# Nanobody mutations against a DUF2283 domain-containing protein

The target is a bacterial DUF2283 domain-containing protein.

Target sequence: MAQYYFEREVRTSNGECYTVLEDGKSIGRLDLHFVPGIVHGTLVVSESLTQDAIQELMSMIDEDLTDAIGVERDDLVIHVHQGRDLGVFTHNDPNIHEGHGDSGTTTPPAGA

Starting nanobody, numbered sequentially along the chain: QVQLVESGGGLVQPGGSLRLSCAASGFFFRYSWMTWVRQAPGKGPEWIATISGNDDTYYDDSTKGRFTISRDNAKNTLYLQMTSLKPEDTALYYCAKGSARNRSPGLGGIQYRGPGTQVTVSS

Structure prediction before any mutation:
Amino acid sequence: MAQYYFEREVRTSNGECYTVLEDGKSIGRLDLHFVPGIVHGTLVVSESLTQDAIQELMSMIDEDLTDAIGVERDDLVIHVHQGRDLGVFTHNDPNIHEGHGDSGTTTPPAGA
Amino acid sequence: QVQLVESGGGLVQPGGSLRLSCAASGFFFRYSWMTWVRQAPGKGPEWIATISGNDDTYYDDSTKGRFTISRDNAKNTLYLQMTSLKPEDTALYYCAKGSARNRSPGLGGIQYRGPGTQVTVSS
């Protein structure tokens, strides 16, 4: 069974942004917005994820992430998309970023 | 925040039928594994049936063929259709939500359960 983890990248007073990891590799992002009584968000995951994996992630967001956020809510609304990672674009590096959705690209030593 | 409310129990004669309902709220019902469990007085919990997020169904052998689990995701409602009821089916019937971290049929991985609805099968 794959192991999923949410690594927080950004926290503001009204939102949080996470990298979604599968066995240590980046396979998506979760962006959350907090409004009174409701947490809204967008989950974008790799096209390689199965529907079972997406269901597991949705249940984990519902169960685990609420405790980590600490925000009381009457509803959780998540828009879900699958897609290809086209990279990270910033003002400070206009040439190219290496963003193909695999954050665990380090090869372990042989015989690890 | 998770709420599960069972209904549809009651007194029924042997050979009769009942349909149990479980109204669910406070979680993503469509993606959750859901389970029916029963418990007779003085006995441990007995797994009856589980339905996965993909609507695959799993049944304990003792009730297979007589009991059917189903769900209506538009209504956030889980069902148990019971037929050919026997006195040994007398028990308190619980609706249960499975954990994302332990997605399997059976009693393992139950995260929440409702208060239950009583089913009594007697002449």
């Amino acid at each position: 069974m794959a192991q999923y983890y949410f690594e927080r990248e950004v926290r503001t007073s009204n939102g949080e942004c996470y990298t979604v990891l599968e066995d240590g590799k980046s396979i998506g992002r979760l962006d959350l917005h907090f409004v009174p009584g409701i947490v809204h968000g967008t989950l974008v995951v790799s096209e390689s994820l199965t529907q079972d994996a997406i269901q597991e992630l949705m249940s984990m967001i519902d169960e685990d992430l609420t405790d980590a956020i600490g925000v009381e809510r009457d509803d959780l609304v998540i828009h879900v998309h699958q897609g290809r990672d086209l990279g990270v674009f910033t003002h400070n590096d206009p040439n190219i970023h290496e963003g193909h959705g695999d954050s665990g690209t380090t090869t372990p030593p042989a015989g690890a | 925040q998770v709420q599960l409310v069972e209904s549809g129990g009651g007194l029924v004669q042997p050979g009769g039928s009942l349909r149990l309902s479980c109204a669910a709220s406070g979680f993503f019902f469509r993606y959750s594994w859901m389970t029916w469990v029963r418990q007779a007085p003085g006995k441990g919990p007995e797994w009856i049936a589980t339905i996965s997020g993909n609507d695959d169904t799993y049944y304990d052998d003792s009730t297979k063929g007589r009991f059917t689990i189903s769900r209506d995701n538009a209504k956030n409602t889980l069902y148990l259709q019971m037929t050919s009821l026997k006195p040994e089916d007398t028990a308190l019937y619980y609706c249960a939500k499975g954990s994302a971290r332990n997605r399997s049929p059976g009693l393992g991985g139950i995260q929440y359960r409702g208060p239950g609805t009583q089913v009594t099968v007697s002449s």

All structures and binding changes described here are computed predictions, not laboratory measurements.

## CDR1, CDR3 and the target's helical face

Q: Arg103, in the binder's CDR3 loop, rests against target Glu56. What does R103S do?

A: It gives a predicted loss, so the starting design remains the current lead. The candidate cannot be placed reliably on the target. Serine probably lacks the reach and positive charge that suit this acidic spot.

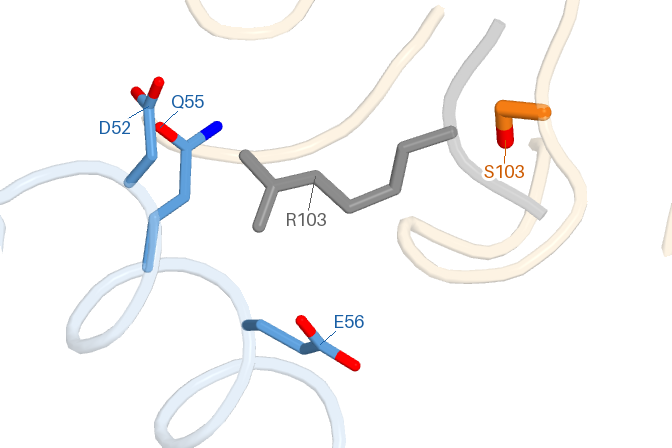
R103S, with the old side chain in gray, the new one in orange, and target Asp52, Gln55 and Glu56 in blue. In every panel, a dashed line is a polar contact in that particular model; some don't hold up in repeat predictions, and the text doesn't count them.

Q: In CDR1, binder Phe28 lies against target Met58, Asp62 and Leu76, and its backbone hydrogen-bonds to Asp62. How does F28M fare?

A: This candidate is a poorer predicted binder, and its position on the target is uncertain. Methionine is also hydrophobic, but a flexible chain may cover the patch less well than a rigid ring.

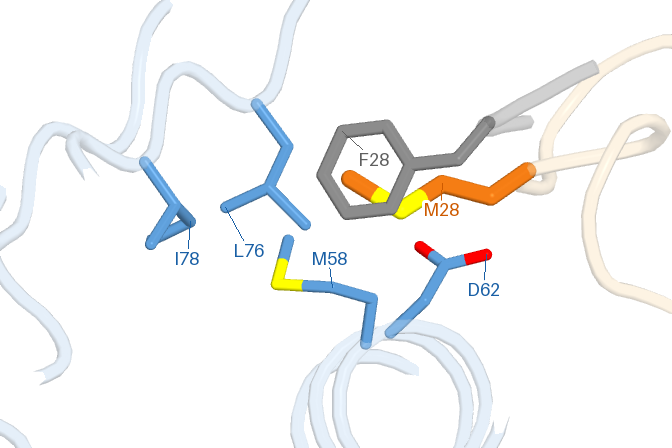
F28M beside target Met58, Asp62, Leu76 and Ile78.

Q: What if R103Y puts an aromatic ring where the binder's arginine meets target Glu56?

A: The result is a predicted loss, with no dependable bound structure. Tyrosine is large but neutral, which suggests that bulk alone cannot replace arginine.

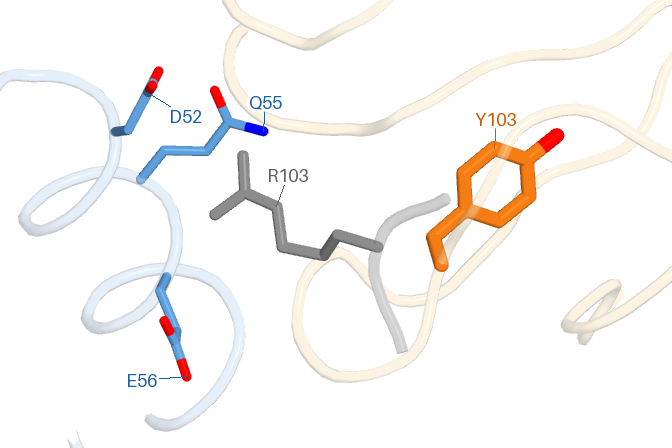
R103Y near target Asp52, Gln55 and Glu56.

Q: Binder Tyr31, in CDR1, leans on target Gln55 and Met58. What follows from Y31K?

A: A poorer predicted binder results, and its contacts cannot be read with confidence. Although the target is acidic overall, these neighbours are uncharged and probably suit a ring better than a charged chain.

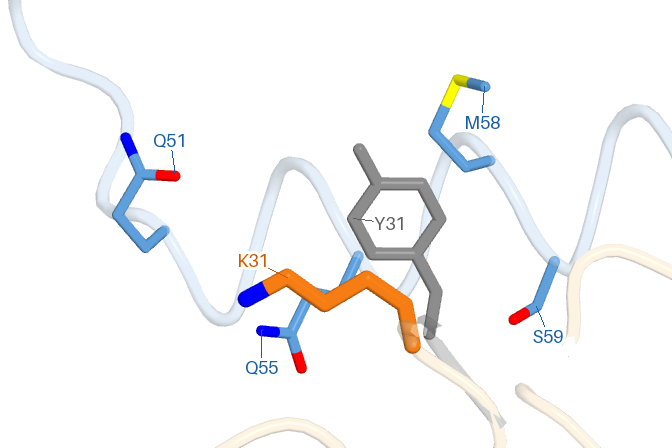
Y31K laid onto the earlier design's pose, with target Gln51, Gln55, Met58 and Ser59.

Q: Lys97 in the binder's CDR3 forms a salt bridge with target Glu63. How does K97H compare?

A: It is a predicted loss, and no trustworthy arrangement of the complex emerges. Histidine is shorter and mostly uncharged at neutral pH, so it is unlikely to maintain the salt bridge.

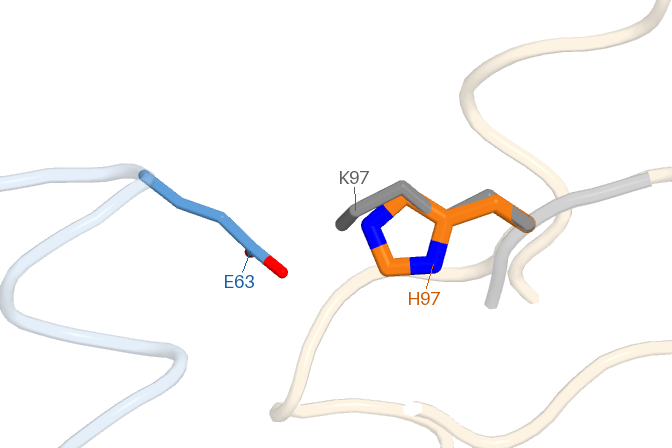
K97H laid onto the earlier design's pose, with target Glu63.

Q: R103N replaces the binder arginine beside target Glu56 with a small amide. What happens?

A: The candidate is a poorer predicted binder with an unresolved placement. Asparagine can donate hydrogen bonds, but that seems insufficient without arginine's length and charge.

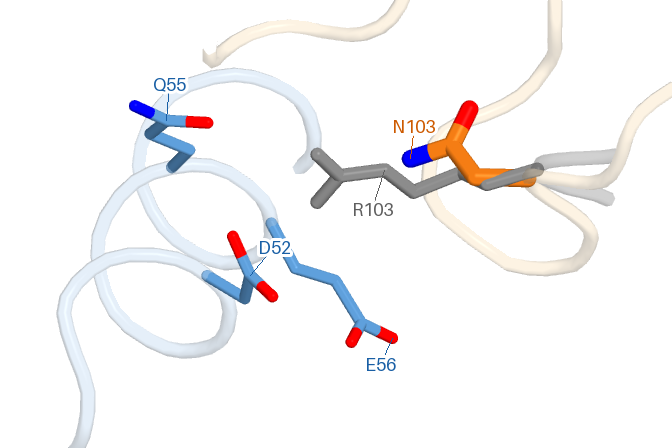
R103N alongside target Asp52, Gln55 and Glu56.

Q: What is the effect of F28V, which removes the binder ring touching target Met58, Asp62 and Leu76?

A: This mutation brings a predicted loss and leaves the bound geometry unclear. Valine is nonpolar but short, and it probably cannot span from the target's helix to Leu76 on a strand.

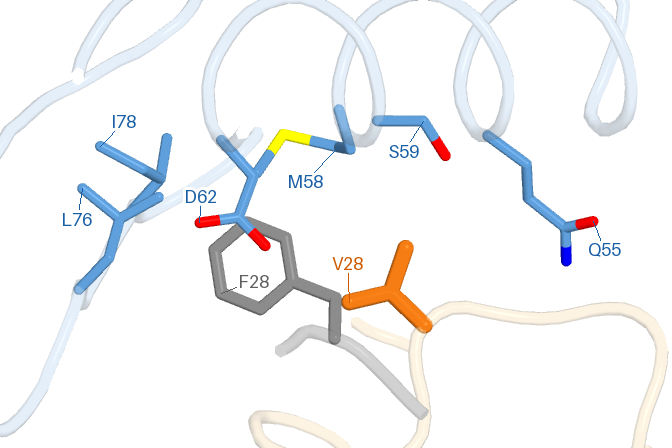
F28V among target Gln55, Met58, Ser59, Asp62, Leu76 and Ile78.

Q: Y31F removes only the hydroxyl from the binder ring against target Gln55 and Met58. How does it fare?

A: The candidate is a better predicted binder and becomes the current lead. Phe31 touches the same target residues, so the contacts do not explain the difference. One possibility is that the hydroxyl was costly to bury without a hydrogen-bond partner.

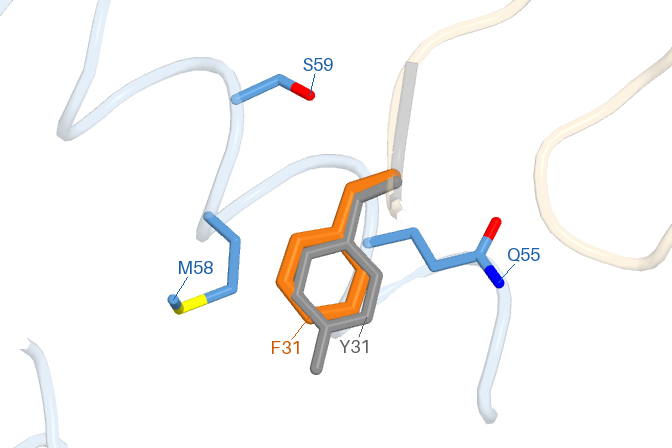
Y31F against target Gln55, Met58 and Ser59.

## The middle of CDR3 and the CDR2 loop

Q: Binder Arg101, in CDR3, makes a salt bridge with target Asp64. What does R101L do?

A: It produces a predicted loss against the current lead. Leucine only grazes target Met60, and that faint hydrophobic contact apparently cannot repay the missing salt bridge.

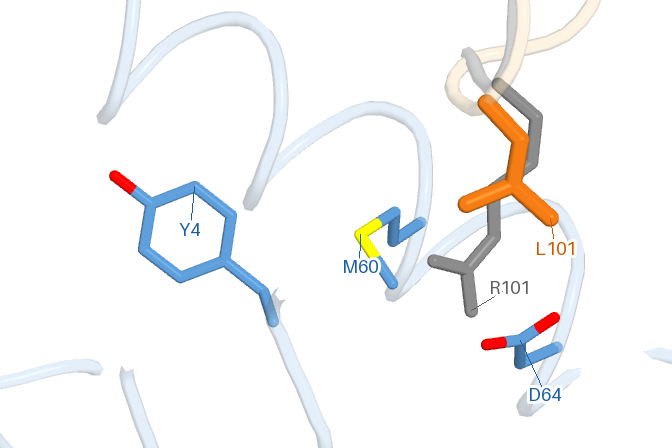
R101L with target Tyr4, Met60 and Asp64.

Q: Neighbouring binder Ala100 sits against target Ser59 and Met60, with a backbone hydrogen bond to Glu63. What about A100Q?

A: This is a poorer predicted binder. Gln100 keeps those interactions and also presses against target Glu63, while binder Arg103 gains a salt bridge to target Glu56. The contacts do not account for the outcome, a reminder that added interactions need not improve a prediction.

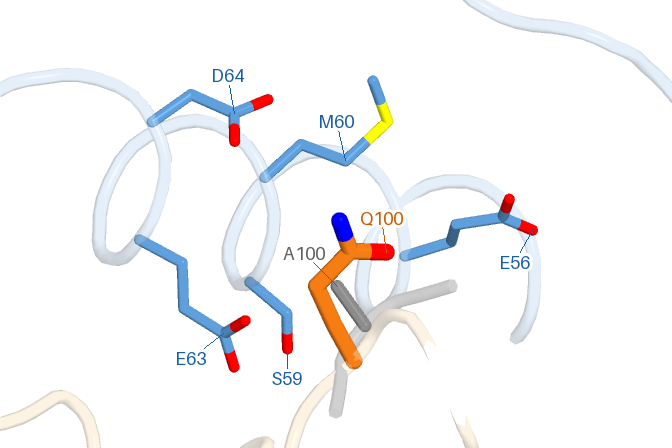
A100Q among target Glu56, Ser59, Met60, Glu63 and Asp64.

Q: Gly53 in the binder's CDR2 just brushes target Gln55. What comes of G53P?

A: A predicted gain follows, and G53P joins Y31F in the current lead. Pro53 is still only in marginal contact with Gln55, so direct interactions offer no explanation. Proline restricts the backbone and may steady the loop carrying binder Asn54, which hydrogen-bonds to target Asp52 and Gln55.

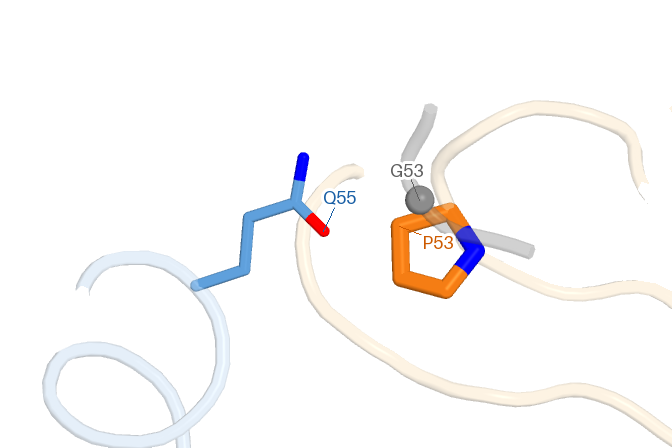
G53P next to target Gln55.

## The target's hydrophobic patch and Glu56

Q: Binder Phe28 now reaches target Ile78 as well as Met58, Asp62 and Leu76. How does F28M behave in this setting?

A: It again makes a poorer predicted binder. Met28 retains the other contacts, including the backbone hydrogen bond to Asp62, but misses Ile78. This supports the idea that the ring fills the patch more completely.

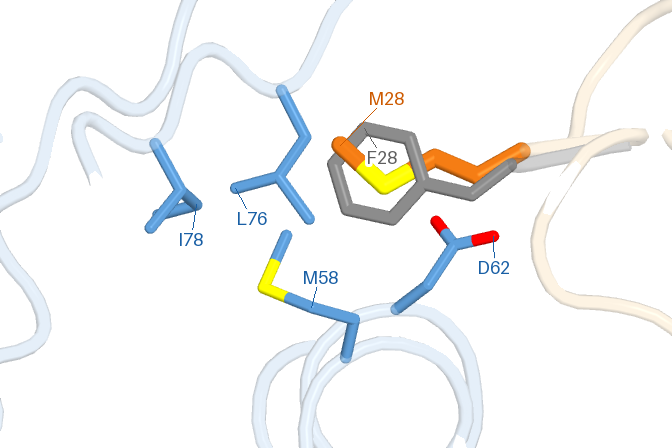
F28M facing target Met58, Asp62, Leu76 and Ile78.

Q: In the current lead, binder Arg103 lies along target Glu56 and hydrogen-bonds to Ser59. What happens with R103K, which keeps the charge?

A: The outcome is a predicted loss. Lys103 forms a salt bridge with Glu56 but has no bond to Ser59. Positive charge alone therefore seems insufficient, and arginine's broad, flat guanidinium group may offer packing and hydrogen bonding that lysine cannot match.

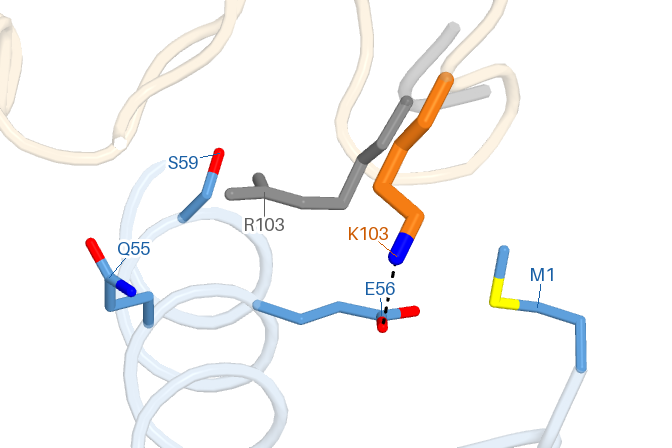
R103K with target Met1, Gln55, Glu56 and Ser59.

Q: With binder Arg103 still engaging target Glu56 and Ser59, what does R103Y do to the current lead?

A: It causes a large predicted loss. Tyr103 finds no consistent partner on the target, and binder Ala100 loses touch with target Met60. A stiff, neutral ring may both give up the arginine's interactions and unsettle the nearby part of CDR3.

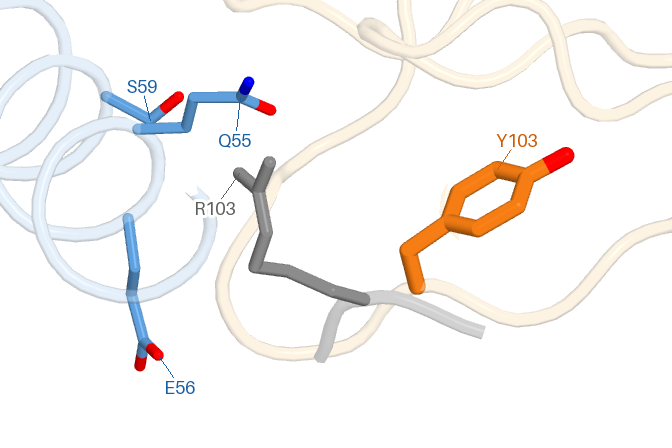
R103Y near target Gln55, Glu56 and Ser59.

## Around target Ser59

Q: Ser32 in the binder's CDR1 makes only glancing contact with target Ser59. How does S32H compare?

A: It yields a better predicted binder and is carried forward with Y31F and G53P. His32 fits against target Ser59 and Asp62 and hydrogen-bonds to Asp62. Elsewhere, binder Phe31 reaches target Ser59, binder Ser99 hydrogen-bonds to target Glu63, and binder Arg101 meets target Met60. The larger polar side chain plausibly fills a gap and helps seat both loops.

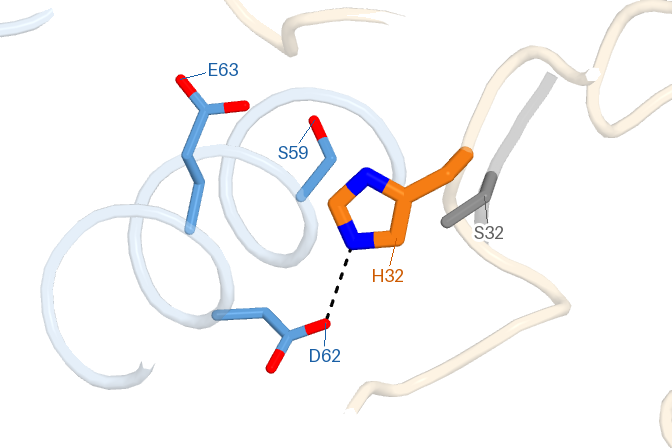
S32H beside target Ser59, Asp62 and Glu63.

Q: Binder Arg103 now both lies against target Glu56 and forms a salt bridge with it. What is the effect of R103H?

A: The mutation is a predicted loss. His103 still touches Glu56 but makes no salt bridge, probably because it is shorter and largely neutral. Binder Tyr112 also loses a hydrogen bond to target Asp67, although binder Arg101 gains one to the backbone of target Tyr4.

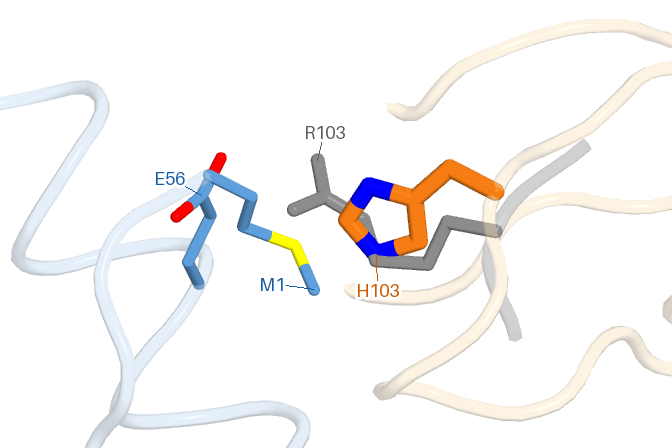
R103H with target Met1 and Glu56.

Q: Binder His32 contacts target Ser59 and hydrogen-bonds to Asp62. What follows from H32L?

A: The candidate is a far poorer predicted binder. Leu32 keeps only the Ser59 contact. In CDR3, the Lys97 salt bridge and Ser99 hydrogen bond to target Glu63 disappear, binder Gln111 switches its hydrogen bond from target Asp67 to Glu63, and binder Arg101 bonds to the backbone of target Tyr4. Leucine is roughly histidine's size, so polarity at this position probably matters, perhaps also for aligning CDR3.

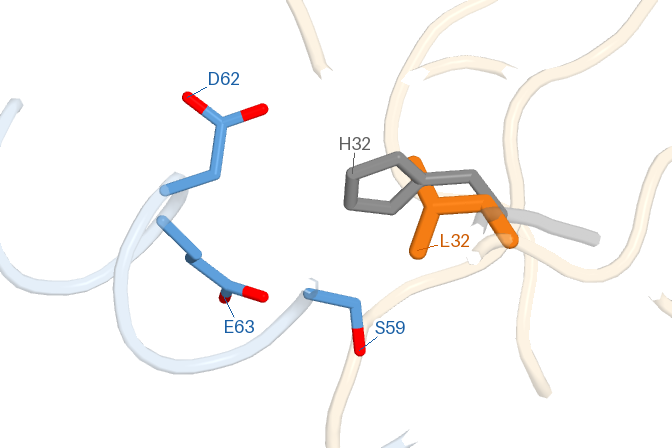
H32L facing target Ser59, Asp62 and Glu63.

Q: Binder Phe31 covers target Gln55, Met58 and Ser59. What happens when F31W enlarges the ring?

A: A large predicted loss results. Trp31 touches the same residues, so local contacts give no explanation, but binder Gln111 and Tyr112 lose their hydrogen bonds to target Asp67. The bulkier indole may shift the nanobody enough to disturb that part of the interface.

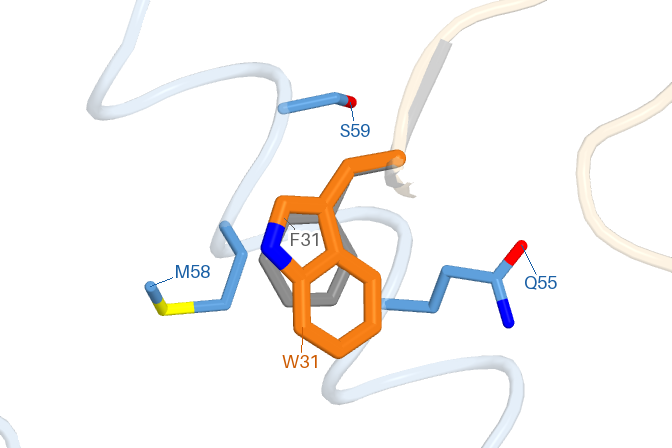
F31W against target Gln55, Met58 and Ser59.

## The whole interface

The best design overall carries Y31F, S32H and G53P. It is a far better predicted binder than the start, and its interface is modelled with confidence.

Final sequence: QVQLVESGGGLVQPGGSLRLSCAASGFFFRFHWMTWVRQAPGKGPEWIATISPNDDTYYDDSTKGRFTISRDNAKNTLYLQMTSLKPEDTALYYCAKGSARNRSPGLGGIQYRGPGTQVTVSS

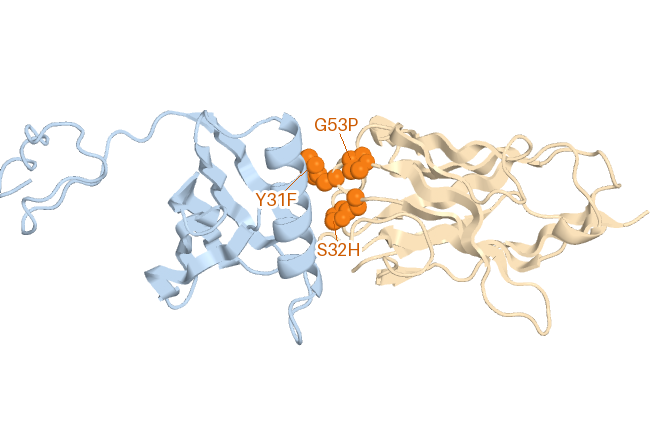
The final complex, with the target in pale blue, the binder in pale orange, and the Y31F, S32H and G53P side chains as orange spheres.

The predictions favor a binder that covers the target's nonpolar patch with rings and meets its acidic residues with charged or polar partners. In CDR1, that means Phe28 over target Met58, Leu76 and Ile78, Phe31 beside target Gln55 and Met58, and His32 hydrogen-bonded to target Asp62. In CDR2, proline is preferred to glycine at position 53, next to Asn54 and its bonds to target Asp52 and Gln55.

CDR3 supplies the modelled salt bridges, pairing binder Lys97, Arg101 and Arg103 with target Glu63, Asp64 and Glu56, respectively. Small Ala100 is preferred to glutamine. Binder Ser99, Gln111 and Tyr112 add hydrogen bonds, though no mutation tests them directly.

The predictions disfavor removing those positive charges, or even exchanging Arg103 for lysine. They also argue against methionine or valine at binder position 28, leucine at 32, and a hydroxyl, a positive charge or a larger ring at 31.